# Mutating a nanobody against an HTH cro/C1-type domain-containing protein

The target was an HTH cro/C1-type domain-containing protein.

Target sequence: MNVPTDIQIINDAEGNPAFVVIPYSQYVAQKLEPELIPHEVVSRIVNGATPIRAWREHLNLTQDDVAKRLGISQPAFAQQESVAKPRRATREKIAAAFGIHADQLEL

Starting nanobody, numbered sequentially along the chain: EVQLVESGGGLVQPGGSLRLSCAASRFTGRIKWMYWVRQAPGKGLEWVSEIKWDGSTIKYPDSVKGRFTISRDNAKNTLYLQMNSLRPEDTAVYYCAANVVYYDSSGRRRQKIYRGQGTLVTVSS

Predicted starting complex, target first:
């Protein structure tokens, strides 16, 4: 079991998670720097990458890796990745493939 | 919605200096990072400098390191770029950009990148 050393979960009477315990310093850090999107991703976008490409590179995924997750061809994904402002439907599908929220692709 | 307005561009001879300003207004959130990027004629964007909101991290590419200095006046919400020892290859439109975190009307945390309209710097003998 690979449990983070500073996180505990407290279950209810039915065995479902009810509470999460974190160190106060970790809680304060989250409040003081509530970053949804890693700086590395933002920097890539500021330098001209599309949001989808910036995230893909940050996650160390190839275009083929993402295309396989989406069930589409690599050229089809490359086309979608090249769009500077992808539509909501596209953002939702690709965000799911990245394991992020669609709002994190709307910059 | 944050508004960024650049100023201070102009024509300067090689070896000269310019100081660019970027005034940030209409804050609805918290600025996390600010950036200078530039676009030379017929070229893509090139990162010039970045600074974390609290000033703790400042970075430059080798092409400008030692010649350019980014700074921020927190009281005025203004970003600066001091450019010294200017060269003809520094000719570009310079843009200020900001990485802003805010809460939308549903209370969800959001993040947005803003970029100004740019200011032209021409370095020419």
């Amino acid at each position: 079991m690979n449990v983070p050393t500073d996180i505990q979960i407290i279950n209810d009477a039915e065995g479902n998670p009810a509470f999460v315990v974190i160190p106060y310093s970790q809680y304060v850090a989250q409040k003081l720097e509530p970053e949804l999107i890693p700086h590395e991703v933002v920097s890539r976008i500021v330098n001209g990458a599309t949001p989808i490409r910036a995230w893909r590179e940050h996650l160390n995924l190839t275009q083929d890796d993402v295309a396989k997750r989406l069930g589409i061809s690599q050229p089809a994904f490359a086309q979608q990745e090249s769009v500077a402002k992808p539509r909501r439907a596209t953002r939702e599908k690709i965000a799911a493939a990245f394991g992020i929220h669609a709002d994190q692709l709307e910059l | 919605e944050v508004q960024l307005v650049e100023s201070g561009g102009g024509l300067v001879q090689p070896g000269g200096s310019l100081r660019l300003s970027c005034a940030a207004s209409r804050f609805t959130g918290r600025i996390k990072w600010m950036y200078w990027v530039r676009q030379a004629p017929g070229k893509g964007l090139e990162w010039v400098s970045e600074i974390k909101w609290d000033g703790s991290t400042i970075k430059y590419p080798d092409s400008v390191k030692g010649r350019f200095t980014i700074s921020r006046d927190n009281a005025k919400n203004t970003l600066y770029l001091q450019m010294n020892s200017l060269r003809p290859e520094d000719t570009a439109v310079y843009y200020c950009a900001a990485n802003v975190v805010y809460y939308d009307s549903s209370g969800r945390r959001r993040q947005k990148i803003y970029r100004g309209q740019g200011t032209l710097v021409t370095v020419s003998s």

All structures and changes in binding described here were computed, not measured.

## Trial 1: K52Y

K52Y was predicted to be a probably neutral change. K52, in CDR2, had no consistent target contact, and tyrosine only grazed target K31. The binder shifted and its D54 gained a salt bridge to that lysine, without evident benefit. The starting design remained the current lead.

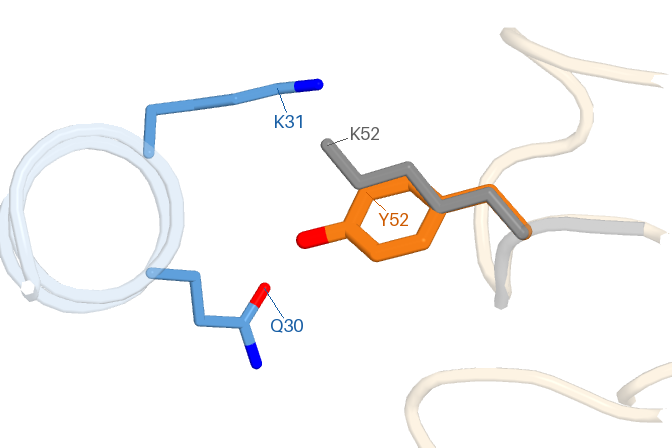
K52Y near target Q30 and K31, with the old side chain gray, the new one orange and target residues blue. The close-ups each come from a single predicted structure, whose polar contacts are dashed; the text goes by what most predictions agree on, which may be fewer bonds.

## Trial 2: R110N+Q111Y

According to the structural model, R110N+Q111Y sharply decreased binding. In CDR3, R110 had formed salt bridges with target D103 and E106, while Q111 had hydrogen-bonded to the backbone of target L36 and I37. The variant could not be placed reliably. Losing either the positive charge or the glutamine amide might have been responsible.

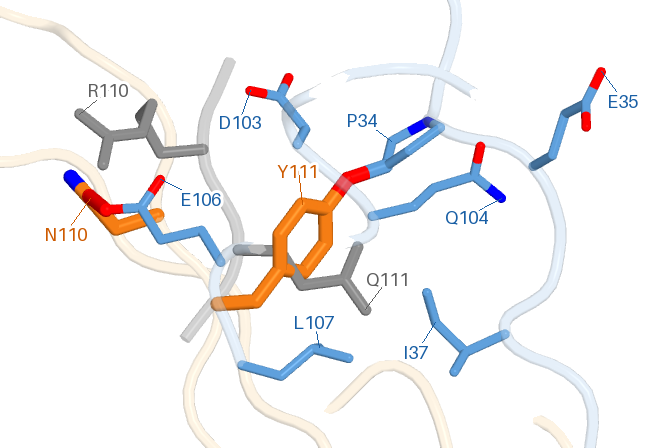
R110N+Q111Y with target residues including I37, D103 and E106.

## Trial 3: R109L

For R109L, the model expected binding to hold. The CDR3 arginine had rested against target P34 and L36 and hydrogen-bonded to the P34 backbone. Leucine kept only the L36 contact in a shifted pose, suggesting that the hydrogen bond was dispensable. The mutation was not kept.

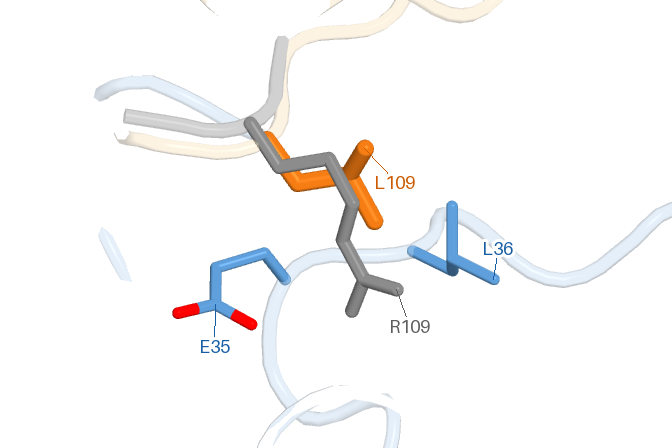
R109L beside target E35 and L36.

## Trial 4: K52N

The binder bearing K52N performed like the current lead in the prediction. Neither side chain engaged the target steadily. As the pose moved, binder W53 met target Y27 and Q30, while binder R108 lost its hydrogen bond to target H101. Such gains and losses may have cancelled, and K52 stayed.

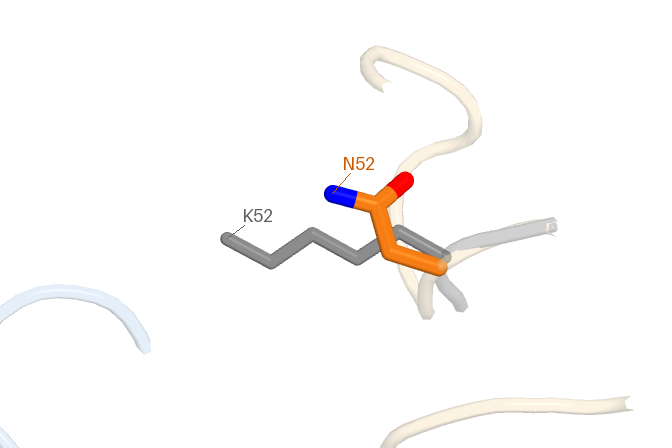
K52N, with no target residue near enough to be drawn.

## Trial 5: Q111K

In the computed result, Q111K appeared to compromise binding severely. No dependable pose emerged to explain why. Glutamine had lain against target I37 and bonded to the nearby backbone, so a longer, charged side chain that cannot accept hydrogen bonds plausibly fitted poorly there.

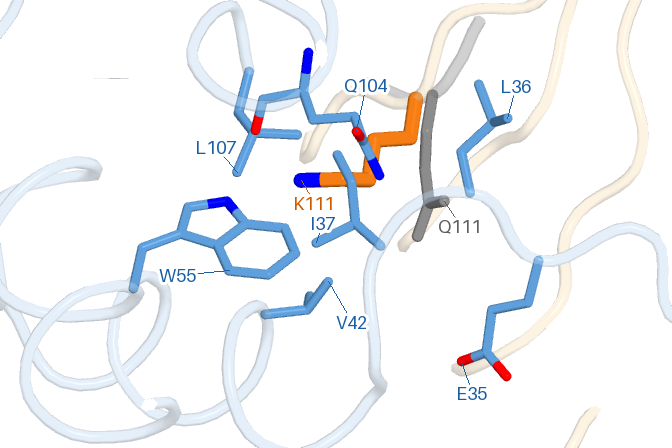
Q111K overlaid on the earlier pose, with target residues including L36, I37 and L107.

## Trial 6: W33T+R110F

W33T+R110F probably made a worse binder, going by the prediction. W33, in CDR1, had packed against and hydrogen-bonded to target H39, and binder R110 had paired with target D103 and E106. Threonine offers much less surface and phenylalanine no charge, but the variant's placement was uncertain and neither mutation could be singled out.

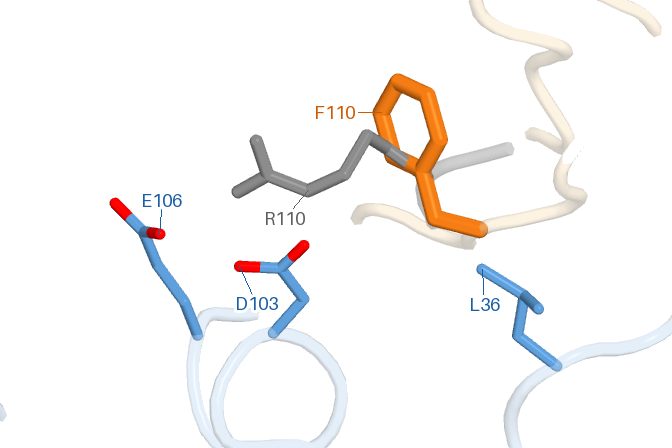
R110F overlaid on the earlier pose, near target L36, D103 and E106.

## Trial 7: T28N+R30I

According to the structural model, T28N+R30I left binding essentially unaffected. Neither CDR1 position had made a lasting contact, and N28 still made none. I30 settled against target Y27, Q30 and K31 as the binder shifted. This added surface brought no clear predicted gain, and the pair was dropped.

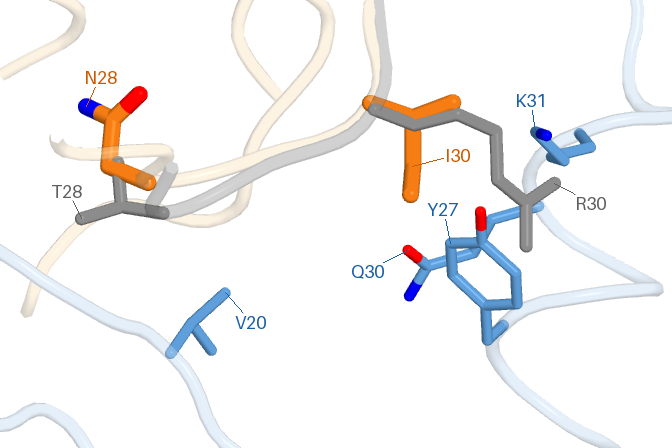
T28N+R30I with target V20, Y27, Q30 and K31.

## Trial 8: N99W

For N99W, the model expected binding to rise. N99, in CDR3, had touched only target V42, whereas tryptophan spanned I37, H39 and V42. In the adjusted pose, binder V101 and Q111 also packed against target L36. The large ring probably filled an underused, mostly nonpolar space. This variant became the current lead.

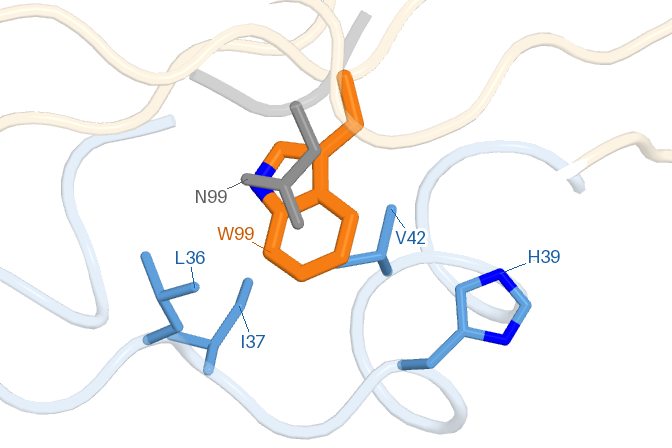
N99W among target L36, I37, H39 and V42.

## Trial 9: Y35W+R109I

The binder bearing Y35W+R109I outperformed the current lead in the model. In CDR1, W35 kept tyrosine's packing against target V42 and V46 but lost its hydrogen bond to H39. In CDR3, I109 lay against target L32 and E35, giving up arginine's contacts, which by then included a salt bridge to target E33.

Nonpolar packing may have outweighed the lost polar bonds, although neither mutation was tested alone. Both were carried forward.

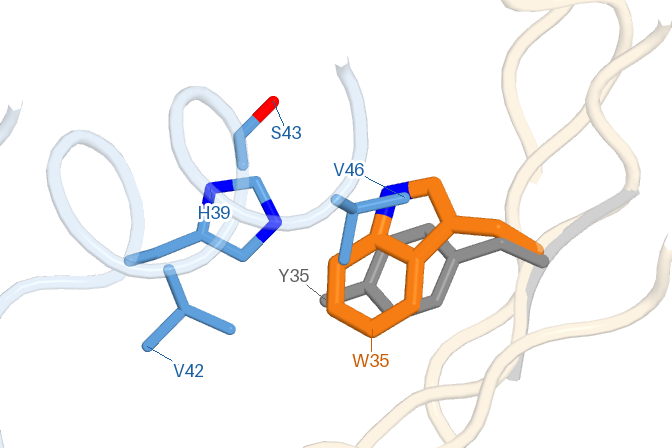
Y35W facing target H39, V42, S43 and V46.

## Trial 10: R30I

R30I appeared neutral for predicted binding. The CDR1 arginine had only brushed target V28, A29 and L32. Isoleucine rested on A29, while binder W99 lost contact with target H39. As in trial 7, packing at this position seemed to add little, and R30 stayed.

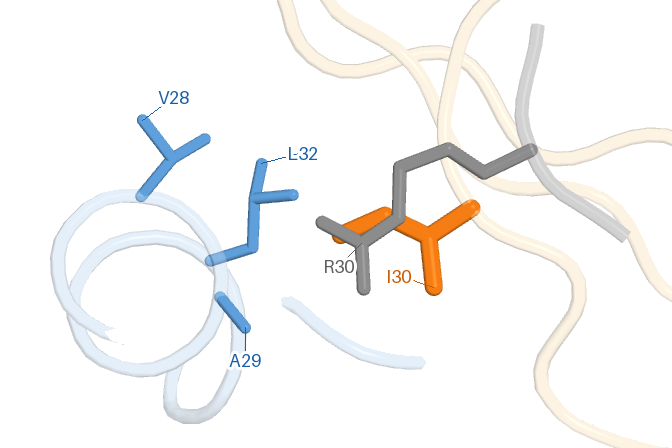
R30I near target V28, A29 and L32.

## Trial 11: Q111F

The prediction marked Q111F as probably a worse binder. Phenylalanine preserved the packing against target L36 and I37 but could not replace glutamine's hydrogen bonds to the backbone of E35 and I37. The pose moved, and binder W99, V101 and K112 lost contacts too. The amide thus seemed to help hold CDR3 in place.

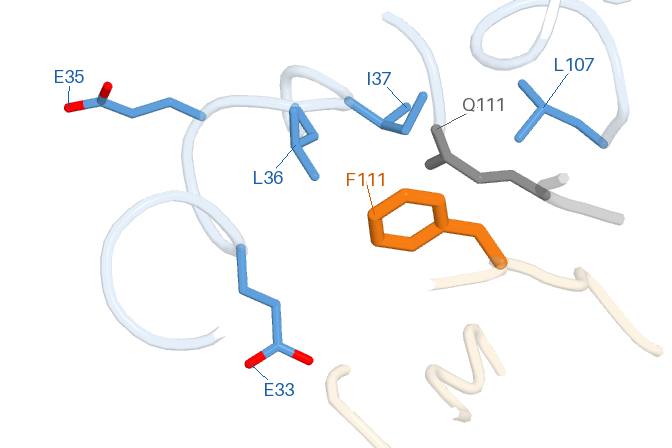
Q111F with target residues including E35, L36 and I37.

## Trial 12: W35M

According to the structural model, W35M greatly decreased binding. Tryptophan had covered target V42 and V46, but methionine reached only V46. Binder V37 gained contact with that valine, while binder K112 lost target L107. A slim, flexible side chain probably could not replace the broad ring of tryptophan or the original tyrosine.

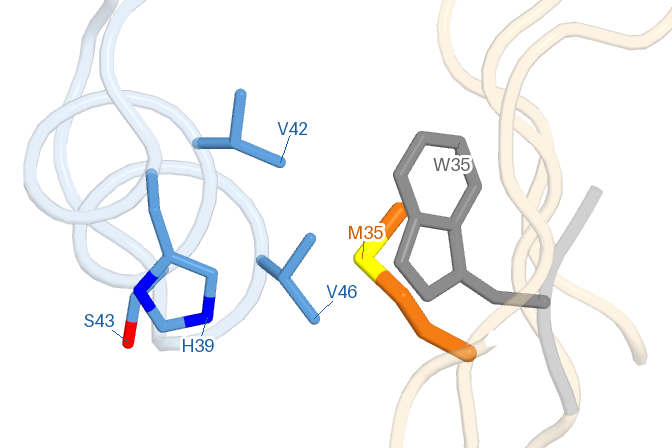
W35M beside target H39, V42, S43 and V46.

## Trial 13: R30W+I113L

For R30W+I113L, the model expected binding to fall. W30 found no stable partner. In CDR3, I113 had fitted against target V42, I45 and L107, whereas leucine met I45 and V46 in a shifted pose. Position 30 had tolerated change before, making the altered branching at 113 the likelier cause, though this was not isolated.

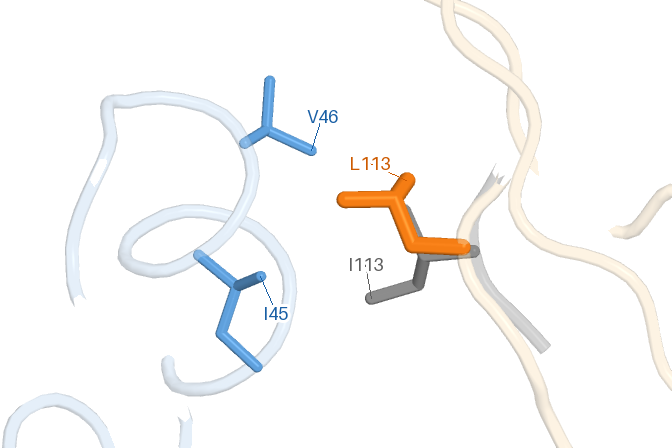
I113L next to target I45 and V46.

## Trial 14: Y103R

The binder bearing Y103R was predicted to perform like the current lead. The CDR3 tyrosine had leaned on target L32, and arginine made no persistent contact. That packing apparently contributed little, but with nothing gained, Y103 stayed.

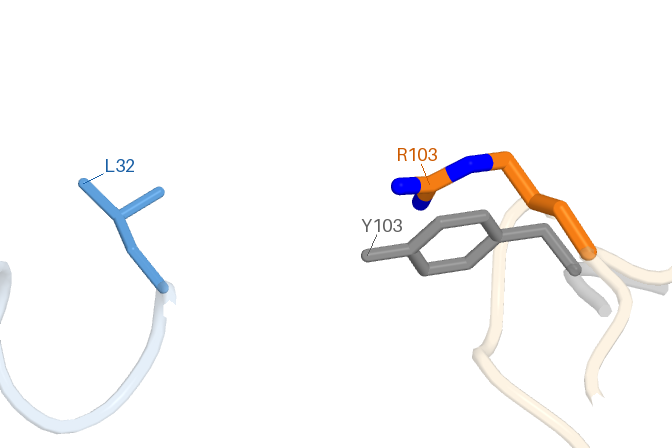
Y103R near target L32.

## Trial 15: K32Y

K32Y appeared to boost predicted binding. The CDR1 lysine had formed a salt bridge with target E33. Tyrosine hydrogen-bonded to E33 instead and packed against both it and target L36, while binder K52 took over the salt bridge. Binder K112 gained a hydrogen bond to the target E106 backbone, and Q111 lost its bond to target E35.

The ring probably helped by adding packing while leaving the glutamate with polar partners. K32Y joined the current lead.

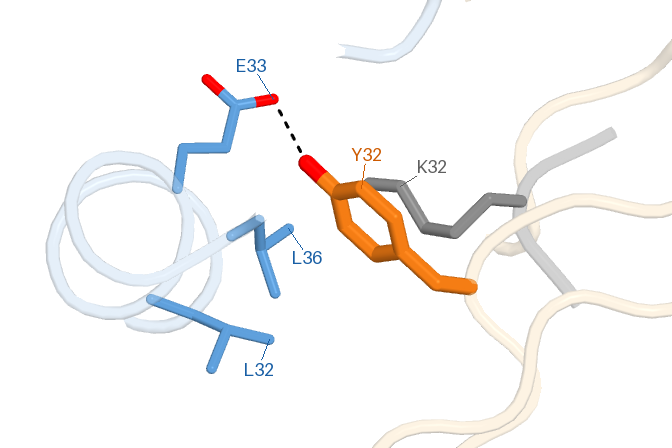
K32Y with target L32, E33 and L36.

## Trial 16: I109N+Q111L

By the model's estimate, I109N+Q111L was probably a much worse binder. Isoleucine had packed against target L32 and E35, but asparagine scarcely reached L32. L111 still touched target I37 but lost the bond to its backbone, and binder Y32 and W99 slipped off target L36. This fitted a need for glutamine at 111, though I109N may have contributed.

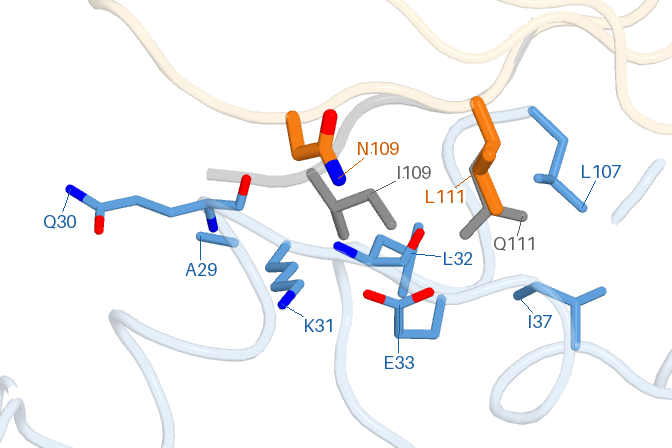
I109N+Q111L with target residues including L32, E33 and I37.

## Trial 17: R108H+Q111E

According to the structural model, R108H+Q111E decreased binding steeply. In CDR3, H108 lost arginine's salt bridge to target D103. E111 bonded to the backbone of target L36 instead of I37, and binder Y32, W99 and V101 all lost their packing against L36. Glutamate has glutamine's shape but is charged and lacks its hydrogen-bond donor, which may explain the rearrangement. Either mutation could have driven the outcome.

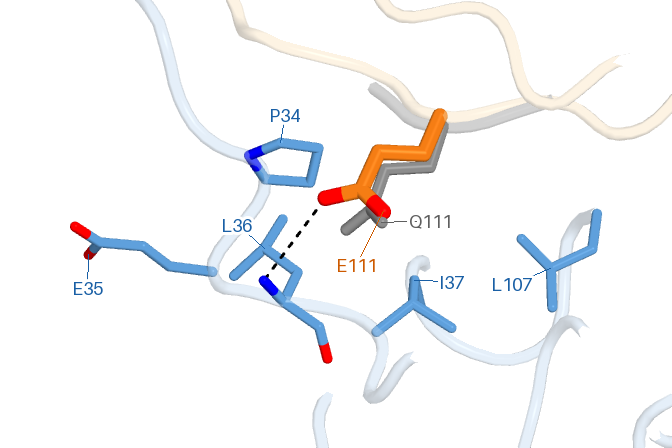
Q111E with target residues including P34, L36 and I37.

## The final design

The best design came from trial 15 and carried K32Y+Y35W+N99W+R109I. It was predicted to bind far better than the starting nanobody, with a confidently modelled interface.

Final sequence: EVQLVESGGGLVQPGGSLRLSCAASRFTGRIYWMWWVRQAPGKGLEWVSEIKWDGSTIKYPDSVKGRFTISRDNAKNTLYLQMNSLRPEDTAVYYCAAWVVYYDSSGRIRQKIYRGQGTLVTVSS

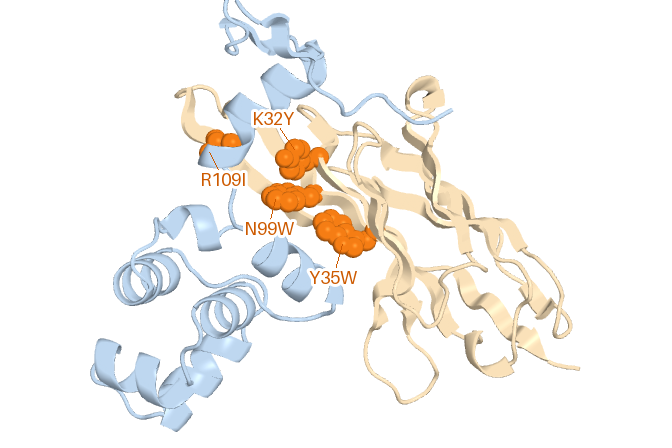
The final complex, with the target pale blue, the binder pale orange and the mutated side chains as orange spheres.

## What this target wants from a binder

The predictions favored large aromatics over the target's mostly nonpolar surface: binder W35 against H39, V42 and V46, and binder W99 against L36, H39 and V42. At binder position 32, they favored tyrosine, which combined packing against target L36 with a hydrogen bond to E33.

They also favored keeping the neutral amide of Q111 at the target I37 backbone, since every variant that replaced it fared worse. Less certainly, because the evidence came from paired mutations, they supported keeping W33 against target H39, I113 against target V42, I45 and L107, and the positive charges of R108 and R110 at the acidic patch formed by target D103 and E106.

Binder position 109 accepted aliphatic side chains, while single mutations at 30, 52 and 103 changed little, although K52 was tested before it acquired its salt bridge. The clearest things to avoid, by these predictions, were replacing Q111 and exchanging the ring at position 35 for a slender chain such as methionine.